The target was a DUF2218 domain-containing protein from Pseudomonas.

Target sequence: MTISTARITTATPSRYITRLCKHWGHKFEVTFDEQKGLIQFPAGTCQLEAQDGVLLAKIEFPSEDLEKMEEVVADHLQRMGSGEALIIEWARA

Starting nanobody, numbered sequentially along the chain: EVQLVESGGGVVQPGRSLRLSCAASGFTLNDYYMHWVRQAPGKGLEWIGNITTRGKTFYNPSLKSLVTISRDDSTNTLYLQMNSLRAEDTAIYYCARGDPDDVFFSISYFDYWGKGTLVTVSS

Whether each edit raised or lowered binding was predicted by computation, as were the structures, and nothing was measured.

## Mutant 1: Y33F

Y33F removed the hydroxyl from binder Tyr33, a CDR1 residue that lay against target Asp75 and hydrogen-bonded to it. The edit was notable for leaving predicted binding about where it had been, and the starting design remained the running best.

Phe33 still touched Asp75 without the hydrogen bond, which suggested that the hydroxyl was dispensable. Elsewhere, binder Val103 reached target Val72, while binder Asp101 lost interactions with target His23, His76 and Arg79.

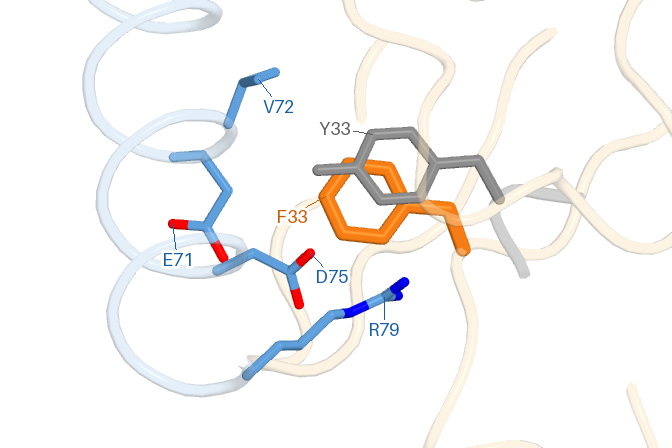
Y33F is shown with the old side chain in gray, the new one in orange, and target Glu71, Val72, Asp75 and Arg79 in blue. The close-ups each come from a single predicted structure, whose polar contacts are dashed; the description keeps to bonds found in a majority of the models.

## Mutant 2: F58E

F58E placed an acid in CDR2, where binder Phe58 rested against the helical target residues Glu67, Lys68 and Glu71. With this edit, affinity was expected to decrease, and Phe58 was kept.

The complex could not be modelled with confidence, so the new contacts were unknown. Losing the nonpolar ring probably mattered, and a negative charge near two target glutamates may have added to the cost.

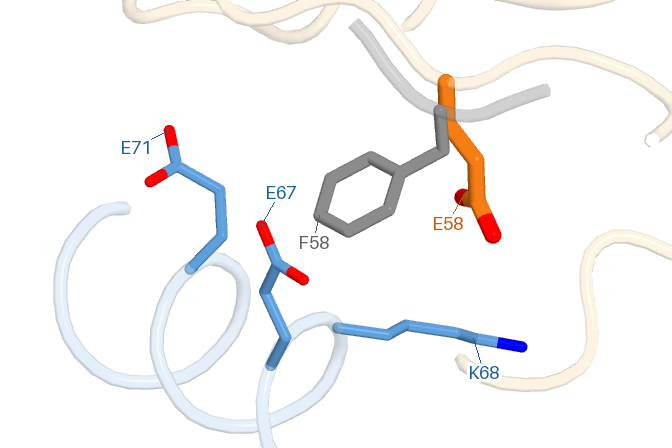
F58E is shown with target Glu67, Lys68 and Glu71.

## Mutant 3: F58H

F58H exchanged the same binder ring, lying across target Glu67, Lys68 and Glu71, for a smaller, polar one. The mutant was predicted to bind less avidly than the running best and was set aside.

Again no reliable pose emerged. A flat ring alone was apparently insufficient, perhaps because phenylalanine better covered the hydrocarbon stems of those charged side chains.

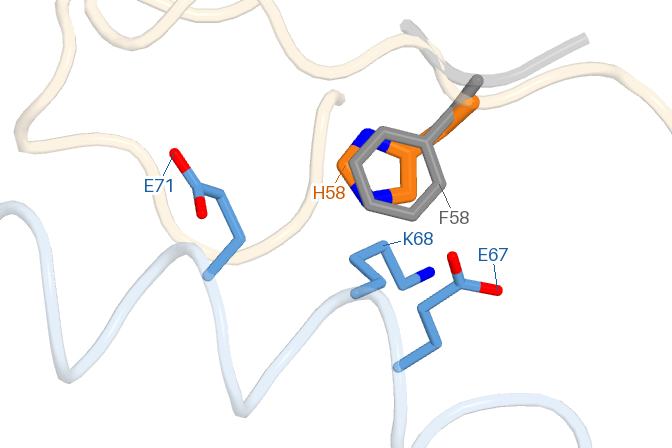
F58H is shown beside target Glu67, Lys68 and Glu71.

## Mutant 4: T53R

T53R put a long, positive side chain in place of binder Thr53, a CDR2 residue that hydrogen-bonded to target Asp75. The prediction made it a winner by a wide margin, and it became the running best.

Arg53 formed a salt bridge with Asp75 and lay against both that residue and target Arg79, despite the latter's like charge. Arg79 gained a backbone hydrogen bond with binder Asn30 and switched its salt bridge from binder Asp101 to binder Asp31. Asp101 in turn gained a hydrogen bond to target Trp24. The benefit probably came from the new charge pair together with these surrounding changes.

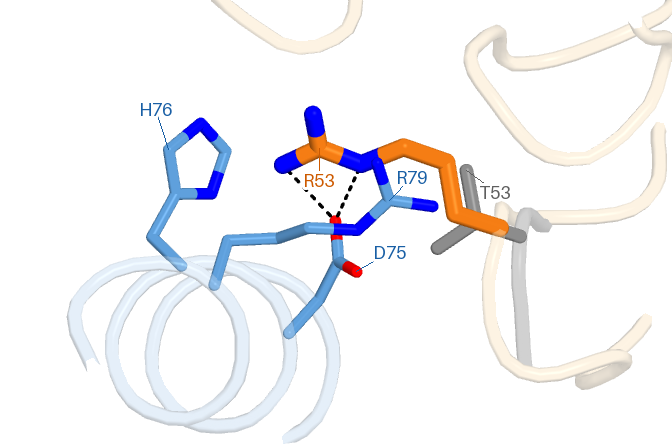
T53R is shown with target Asp75, His76 and Arg79.

## Mutant 5: D101H

D101H altered binder Asp101 in CDR3, which hydrogen-bonded to target His23, Trp24 and His76 and also contacted target Lys27. When binding was computed for this mutant, the result was a large loss relative to the running best, so Asp101 stayed.

His101 retained only His23 as a partner. New contacts from binder Pro100 to target His76, and from binder Val103 to target Trp24 and Val72, did not compensate. The bulkier ring likely could not reproduce the fit of a short carboxylate among several hydrogen-bond donors.

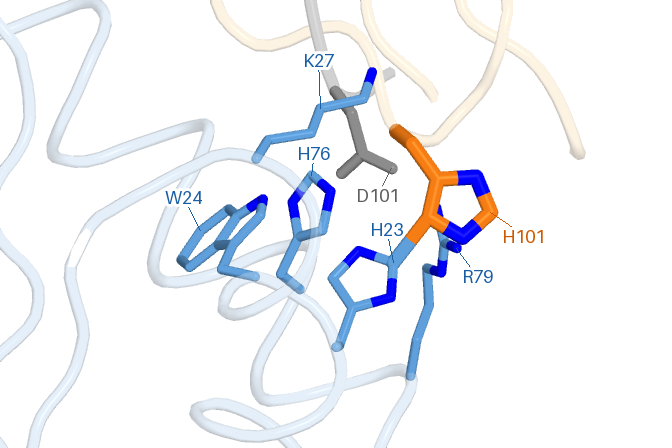
D101H is shown with target His23, Trp24, Lys27, His76 and Arg79.

## Mutant 6: F58Y

F58Y added a hydroxyl to binder Phe58, the ring covering target Glu67, Lys68 and Glu71. Against the running best, predicted binding was far weaker, and the edit was dropped.

The binder's placement was too uncertain to reveal a cause. As with glutamate and histidine, added polarity may have been unwelcome at this position.

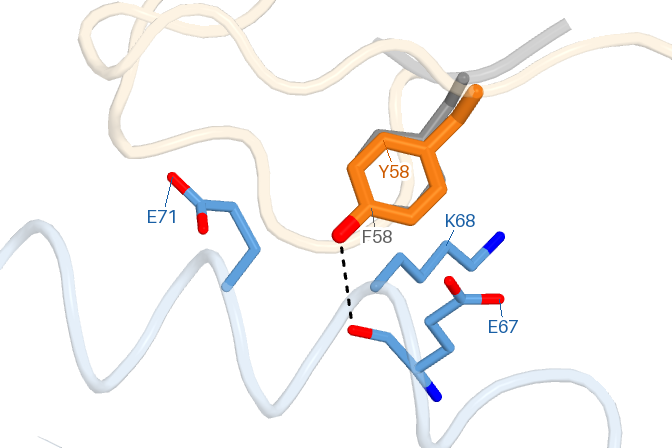
F58Y is shown with target Glu67, Lys68 and Glu71.

## Mutant 7: R53E

R53E reversed the charge of binder Arg53, which paired with target Asp75 and lay alongside target Arg79. The edit was informative because it severely impaired predicted binding, and Arg53 was retained.

No dependable structure was obtained. Glutamate might in principle have paired with Arg79, but the outcome suggested that complementing Asp75 mattered more.

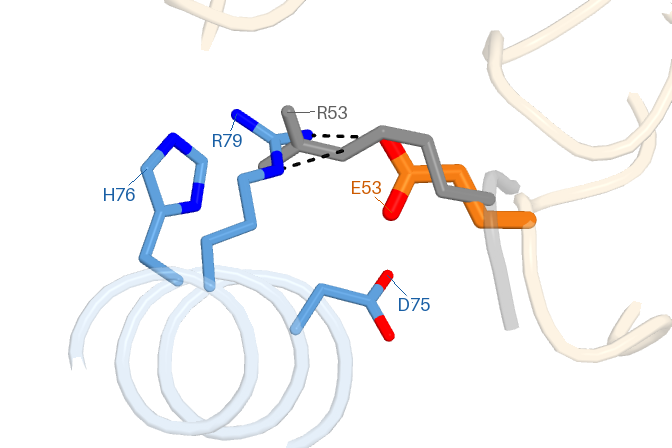
R53E is shown with target Asp75, His76 and Arg79.

## Mutant 8: V103I

V103I added one carbon to binder Val103 in CDR3, which nestled against target Phe28, Phe41 and Met69 and made a backbone hydrogen bond with target Lys68. With isoleucine there, affinity was expected to increase, and the edit joined T53R in the running best.

Ile103 had the same partners, so no new contact explained the gain. The larger nonpolar side chain plausibly filled this hydrophobic pocket more completely.

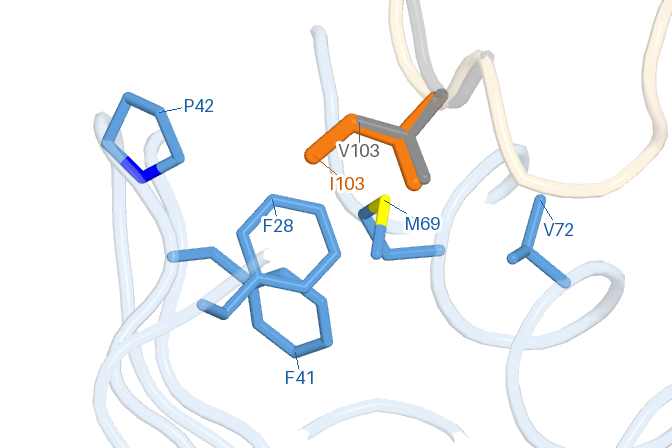
V103I is shown with target Phe28, Phe41, Pro42, Met69 and Val72.

## Mutant 9: D101L

D101L substituted a nonpolar side chain of similar shape for binder Asp101, the hydrogen-bonding partner of target His23, Trp24 and His76. The mutant was predicted to bind much less avidly than the running best and was discarded.

Leu101 touched target His23 and His26 but made none of those hydrogen bonds. The salt bridge from binder Asp99 to target Lys27 was among the other losses, although binder Ile103 and Phe105 gained some nonpolar contact. Hydrophobic bulk appeared to be a poor substitute for aspartate's polar fit.

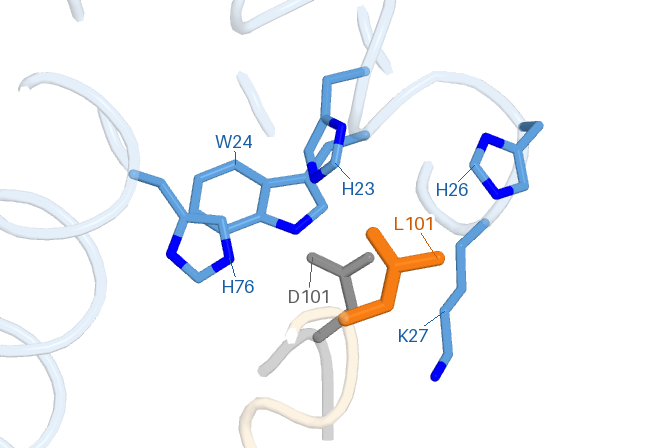
D101L is shown with target His23, Trp24, His26, Lys27 and His76.

## Mutant 10: F104E

F104E introduced an acid at binder Phe104, a CDR3 residue that leaned on Pro42 in a target loop. It came out a winner for predicted binding and was carried forward with T53R and V103I.

Glu104 gave up Pro42 and only grazed target Lys68, so the contacts did not account for the gain. A charged group may have suited a largely exposed position, or been attracted to the lysine from a distance.

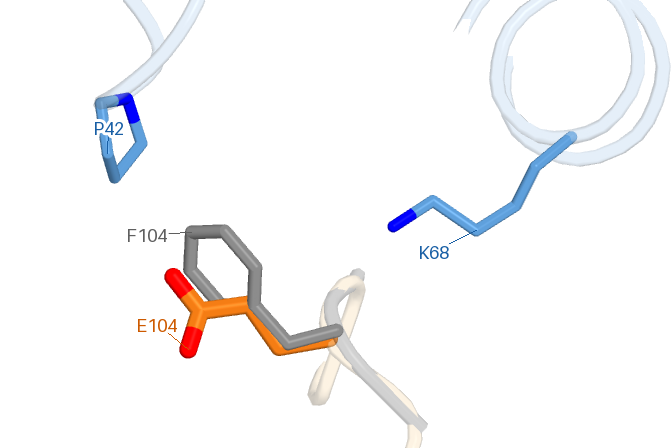
F104E is shown with target Pro42 and Lys68.

## Mutant 11: F105I

F105I replaced binder Phe105, whose ring extended from CDR3 to rest on target Lys68, with a branched aliphatic residue. The computed result for binding was a loss relative to the running best, and Phe105 was kept.

Ile105 made only marginal contact with Lys68, while a salt bridge appeared between binder Asp102 and target Lys27. The broad ring probably covered the lysine's hydrocarbon chain better than isoleucine could.

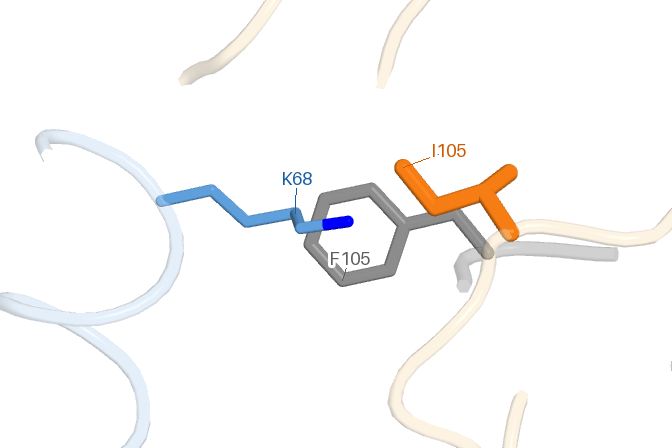
F105I is shown with target Lys68.

## Mutant 12: I103E

I103E put a charge at binder Ile103, which sat among target Phe28, Phe41 and Met69. Compared with the running best, the mutant was far weaker in modelled binding and was not adopted.

Glu103 still touched Phe28 and Met69, kept the backbone hydrogen bond with target Lys68 and formed a salt bridge with target Lys27, but it lost Phe41. The bridge likely could not repay the cost of moving a carboxylate from water into nonpolar surroundings.

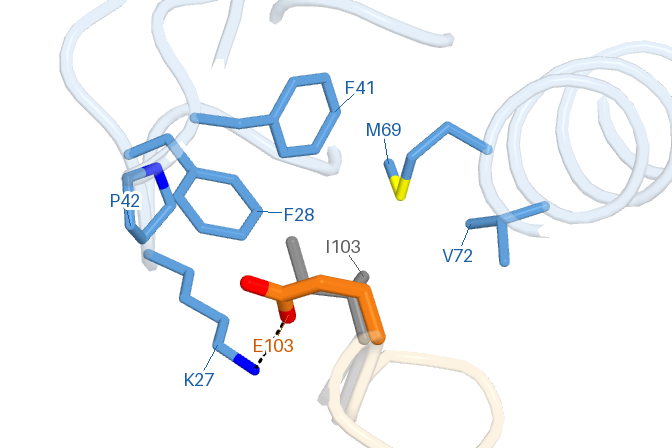
I103E is shown with target Lys27, Phe28, Phe41, Pro42, Met69 and Val72.

## Mutant 13: I103D

I103D placed a shorter acid where binder Ile103 met target Phe28, Phe41 and Met69. This edit merited attention for sharply reducing predicted binding, and Ile103 stayed.

The modelled pose was too doubtful for its contacts to be interpreted. Aspartate presumably shared glutamate's charge penalty while offering the pocket even less nonpolar surface.

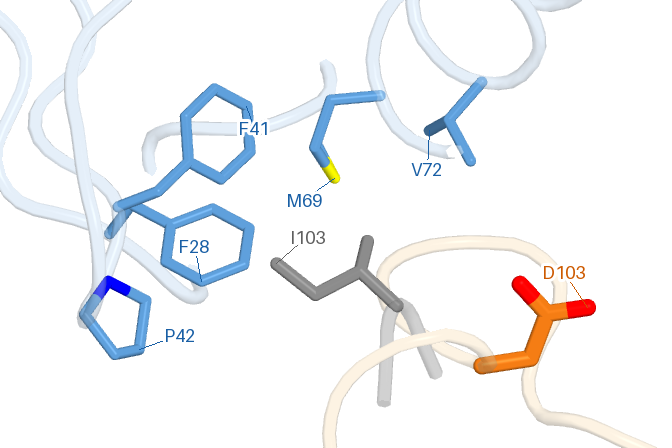
I103D is shown with target Phe28, Phe41, Pro42, Met69 and Val72.

## Mutant 14: R53T

R53T restored the original threonine at binder Arg53, which formed a salt bridge with target Asp75 and touched target Arg79. On reversion, affinity was expected to fall steeply, so the arginine remained.

Thr53 hydrogen-bonded to Asp75 again, but the links from binder Asn30 and Asp31 to Arg79 disappeared. This mirrored T53R and supported the inference that Arg53 both engaged Asp75 and helped CDR1 meet the target.

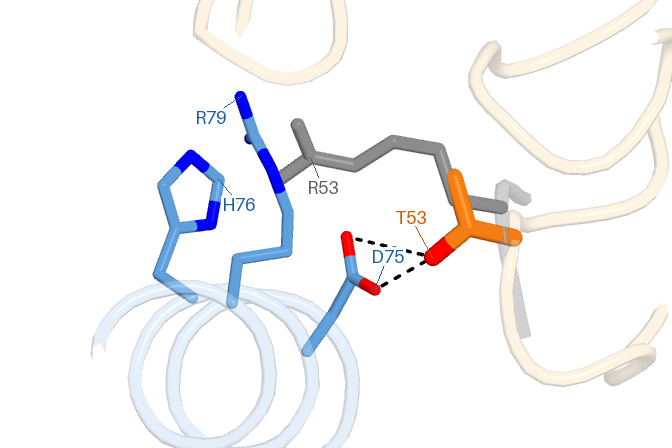
R53T is shown with target Asp75, His76 and Arg79.

## Mutant 15: R54K

R54K exchanged one positive residue for another in CDR2, where binder Arg54 ran along target Glu71, Ala74 and Asp75 and formed a salt bridge with Glu71. The mutant was predicted to bind less tightly than the running best and was left behind.

Lys54 touched the same residues but lacked the salt bridge. Arginine's longer reach and broad guanidinium group seemed to matter beyond charge alone.

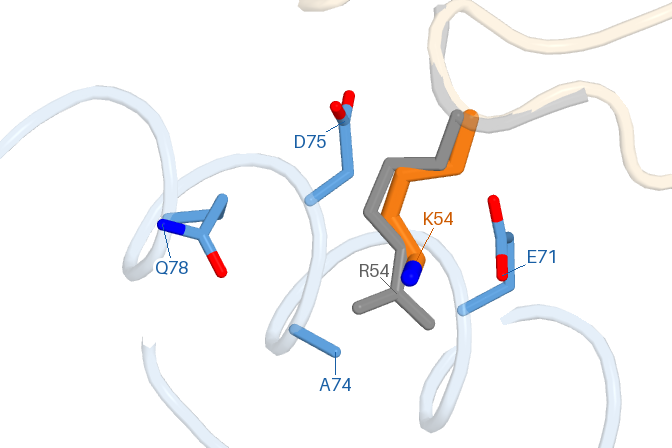
R54K is shown with target Glu71, Ala74, Asp75 and Gln78.

## Mutant 16: I103G

I103G removed the side chain with which binder Ile103 contacted target Phe28, Phe41 and Met69. The prediction marked it a heavy loser for binding, and the running best was unchanged.

Gly103 merely brushed target Lys68, Met69 and Val72, and the backbone hydrogen bond with Lys68 was gone. An unfilled pocket was the likely cause, possibly compounded by a more flexible loop.

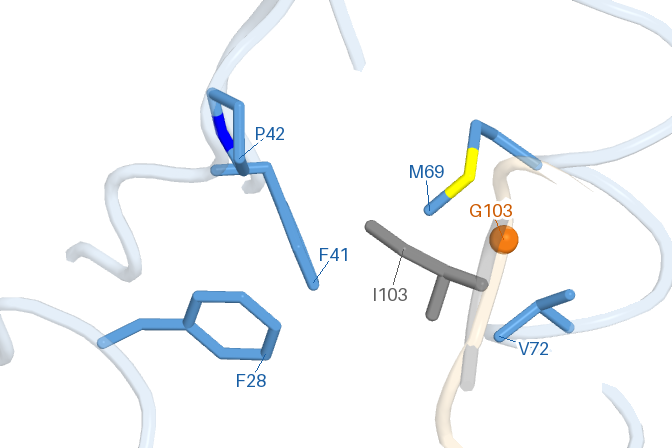
I103G is shown with target Phe28, Phe41, Pro42, Met69 and Val72.

## Mutant 17: D101E

D101E added a methylene to binder Asp101, the acid hydrogen-bonded to target His23, Trp24 and His76. Computed binding showed a large loss relative to the running best, and Asp101 was retained.

Glu101 kept those hydrogen bonds, made further contact with His76 and added a backbone hydrogen bond with target Lys27. The contacts therefore left the loss unexplained. Fitting the longer chain may have strained the loop, consistent with a site that required aspartate's size as well as its chemistry.

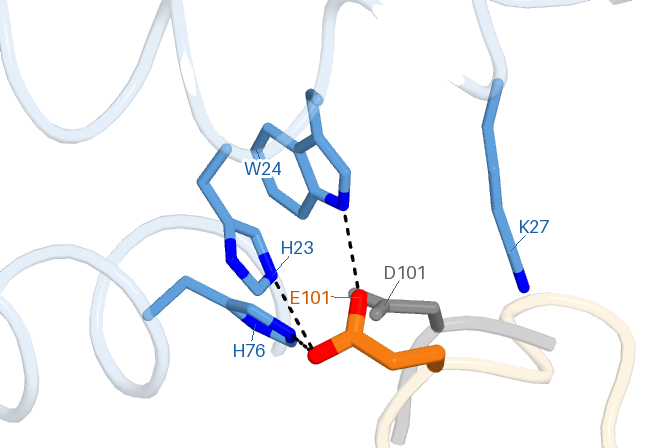
D101E is shown with target His23, Trp24, Lys27 and His76.

## Mutant 18: F58Y

F58Y recurred in a binder that now also carried V103I and F104E, with Phe58 still against target Glu67, Lys68 and Glu71. Relative to the running best, predicted binding was again much weaker, and Phe58 stayed.

This time the contacts could be read. Tyr58 kept the ring's partners and hydrogen-bonded to the backbone of Glu67, while binder Lys56 no longer lay closely against that glutamate. These changes hardly explained so large a loss, although accommodating a polar hydroxyl may have cost more than its bond returned.

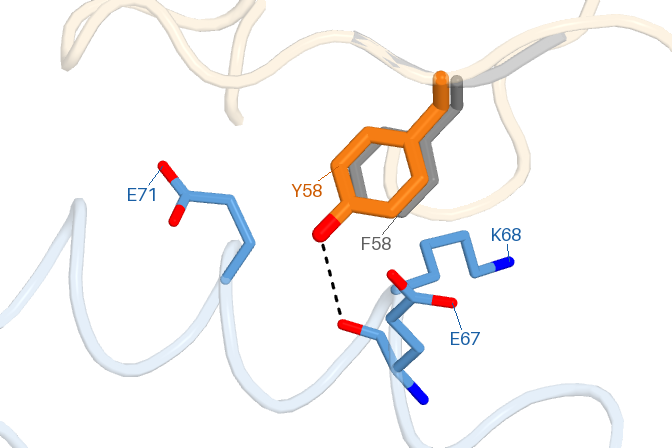
F58Y is shown next to target Glu67, Lys68 and Glu71.

## The final design and the target's preferences

The best design overall carried T53R, V103I and F104E. It was predicted to bind far better than the starting nanobody, and its interface was modelled with confidence.

Final sequence: EVQLVESGGGVVQPGRSLRLSCAASGFTLNDYYMHWVRQAPGKGLEWIGNITRRGKTFYNPSLKSLVTISRDDSTNTLYLQMNSLRAEDTAIYYCARGDPDDIEFSISYFDYWGKGTLVTVSS

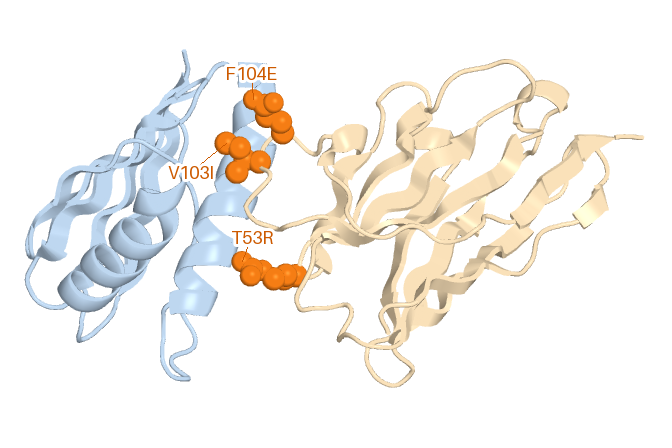
The final complex is shown with the target in pale blue, the binder in pale orange, and the side chains changed by T53R, V103I and F104E as orange spheres.

Along the target's acidic helical face, the predictions favored arginines at binder positions 53 and 54, paired with target Asp75 and Glu71 respectively, and phenylalanine at 58 over target Glu67, Lys68 and Glu71. Binder Thr52 and Lys56 also contacted this face, and binder Asn30 and Asp31 engaged target Arg79, but none of these was varied. Binder position 33 accepted tyrosine or phenylalanine.

In CDR3, the predictions favored aspartate at 101 for target His23, Trp24 and His76, and a nonpolar residue at 103, isoleucine over valine, for target Phe28, Phe41 and Met69. They also preferred phenylalanine to isoleucine at 105, against target Lys68, and glutamate to phenylalanine at the peripheral position 104.

They disfavored a binder with threonine or glutamate at 53, lysine at 54, polar replacements at 58, any tested substitute for Asp101, or an acid or glycine at 103. Even conservative edits that added a hydrogen bond lowered predicted binding, so the size and polarity suited to each site appeared to matter more than extra contacts.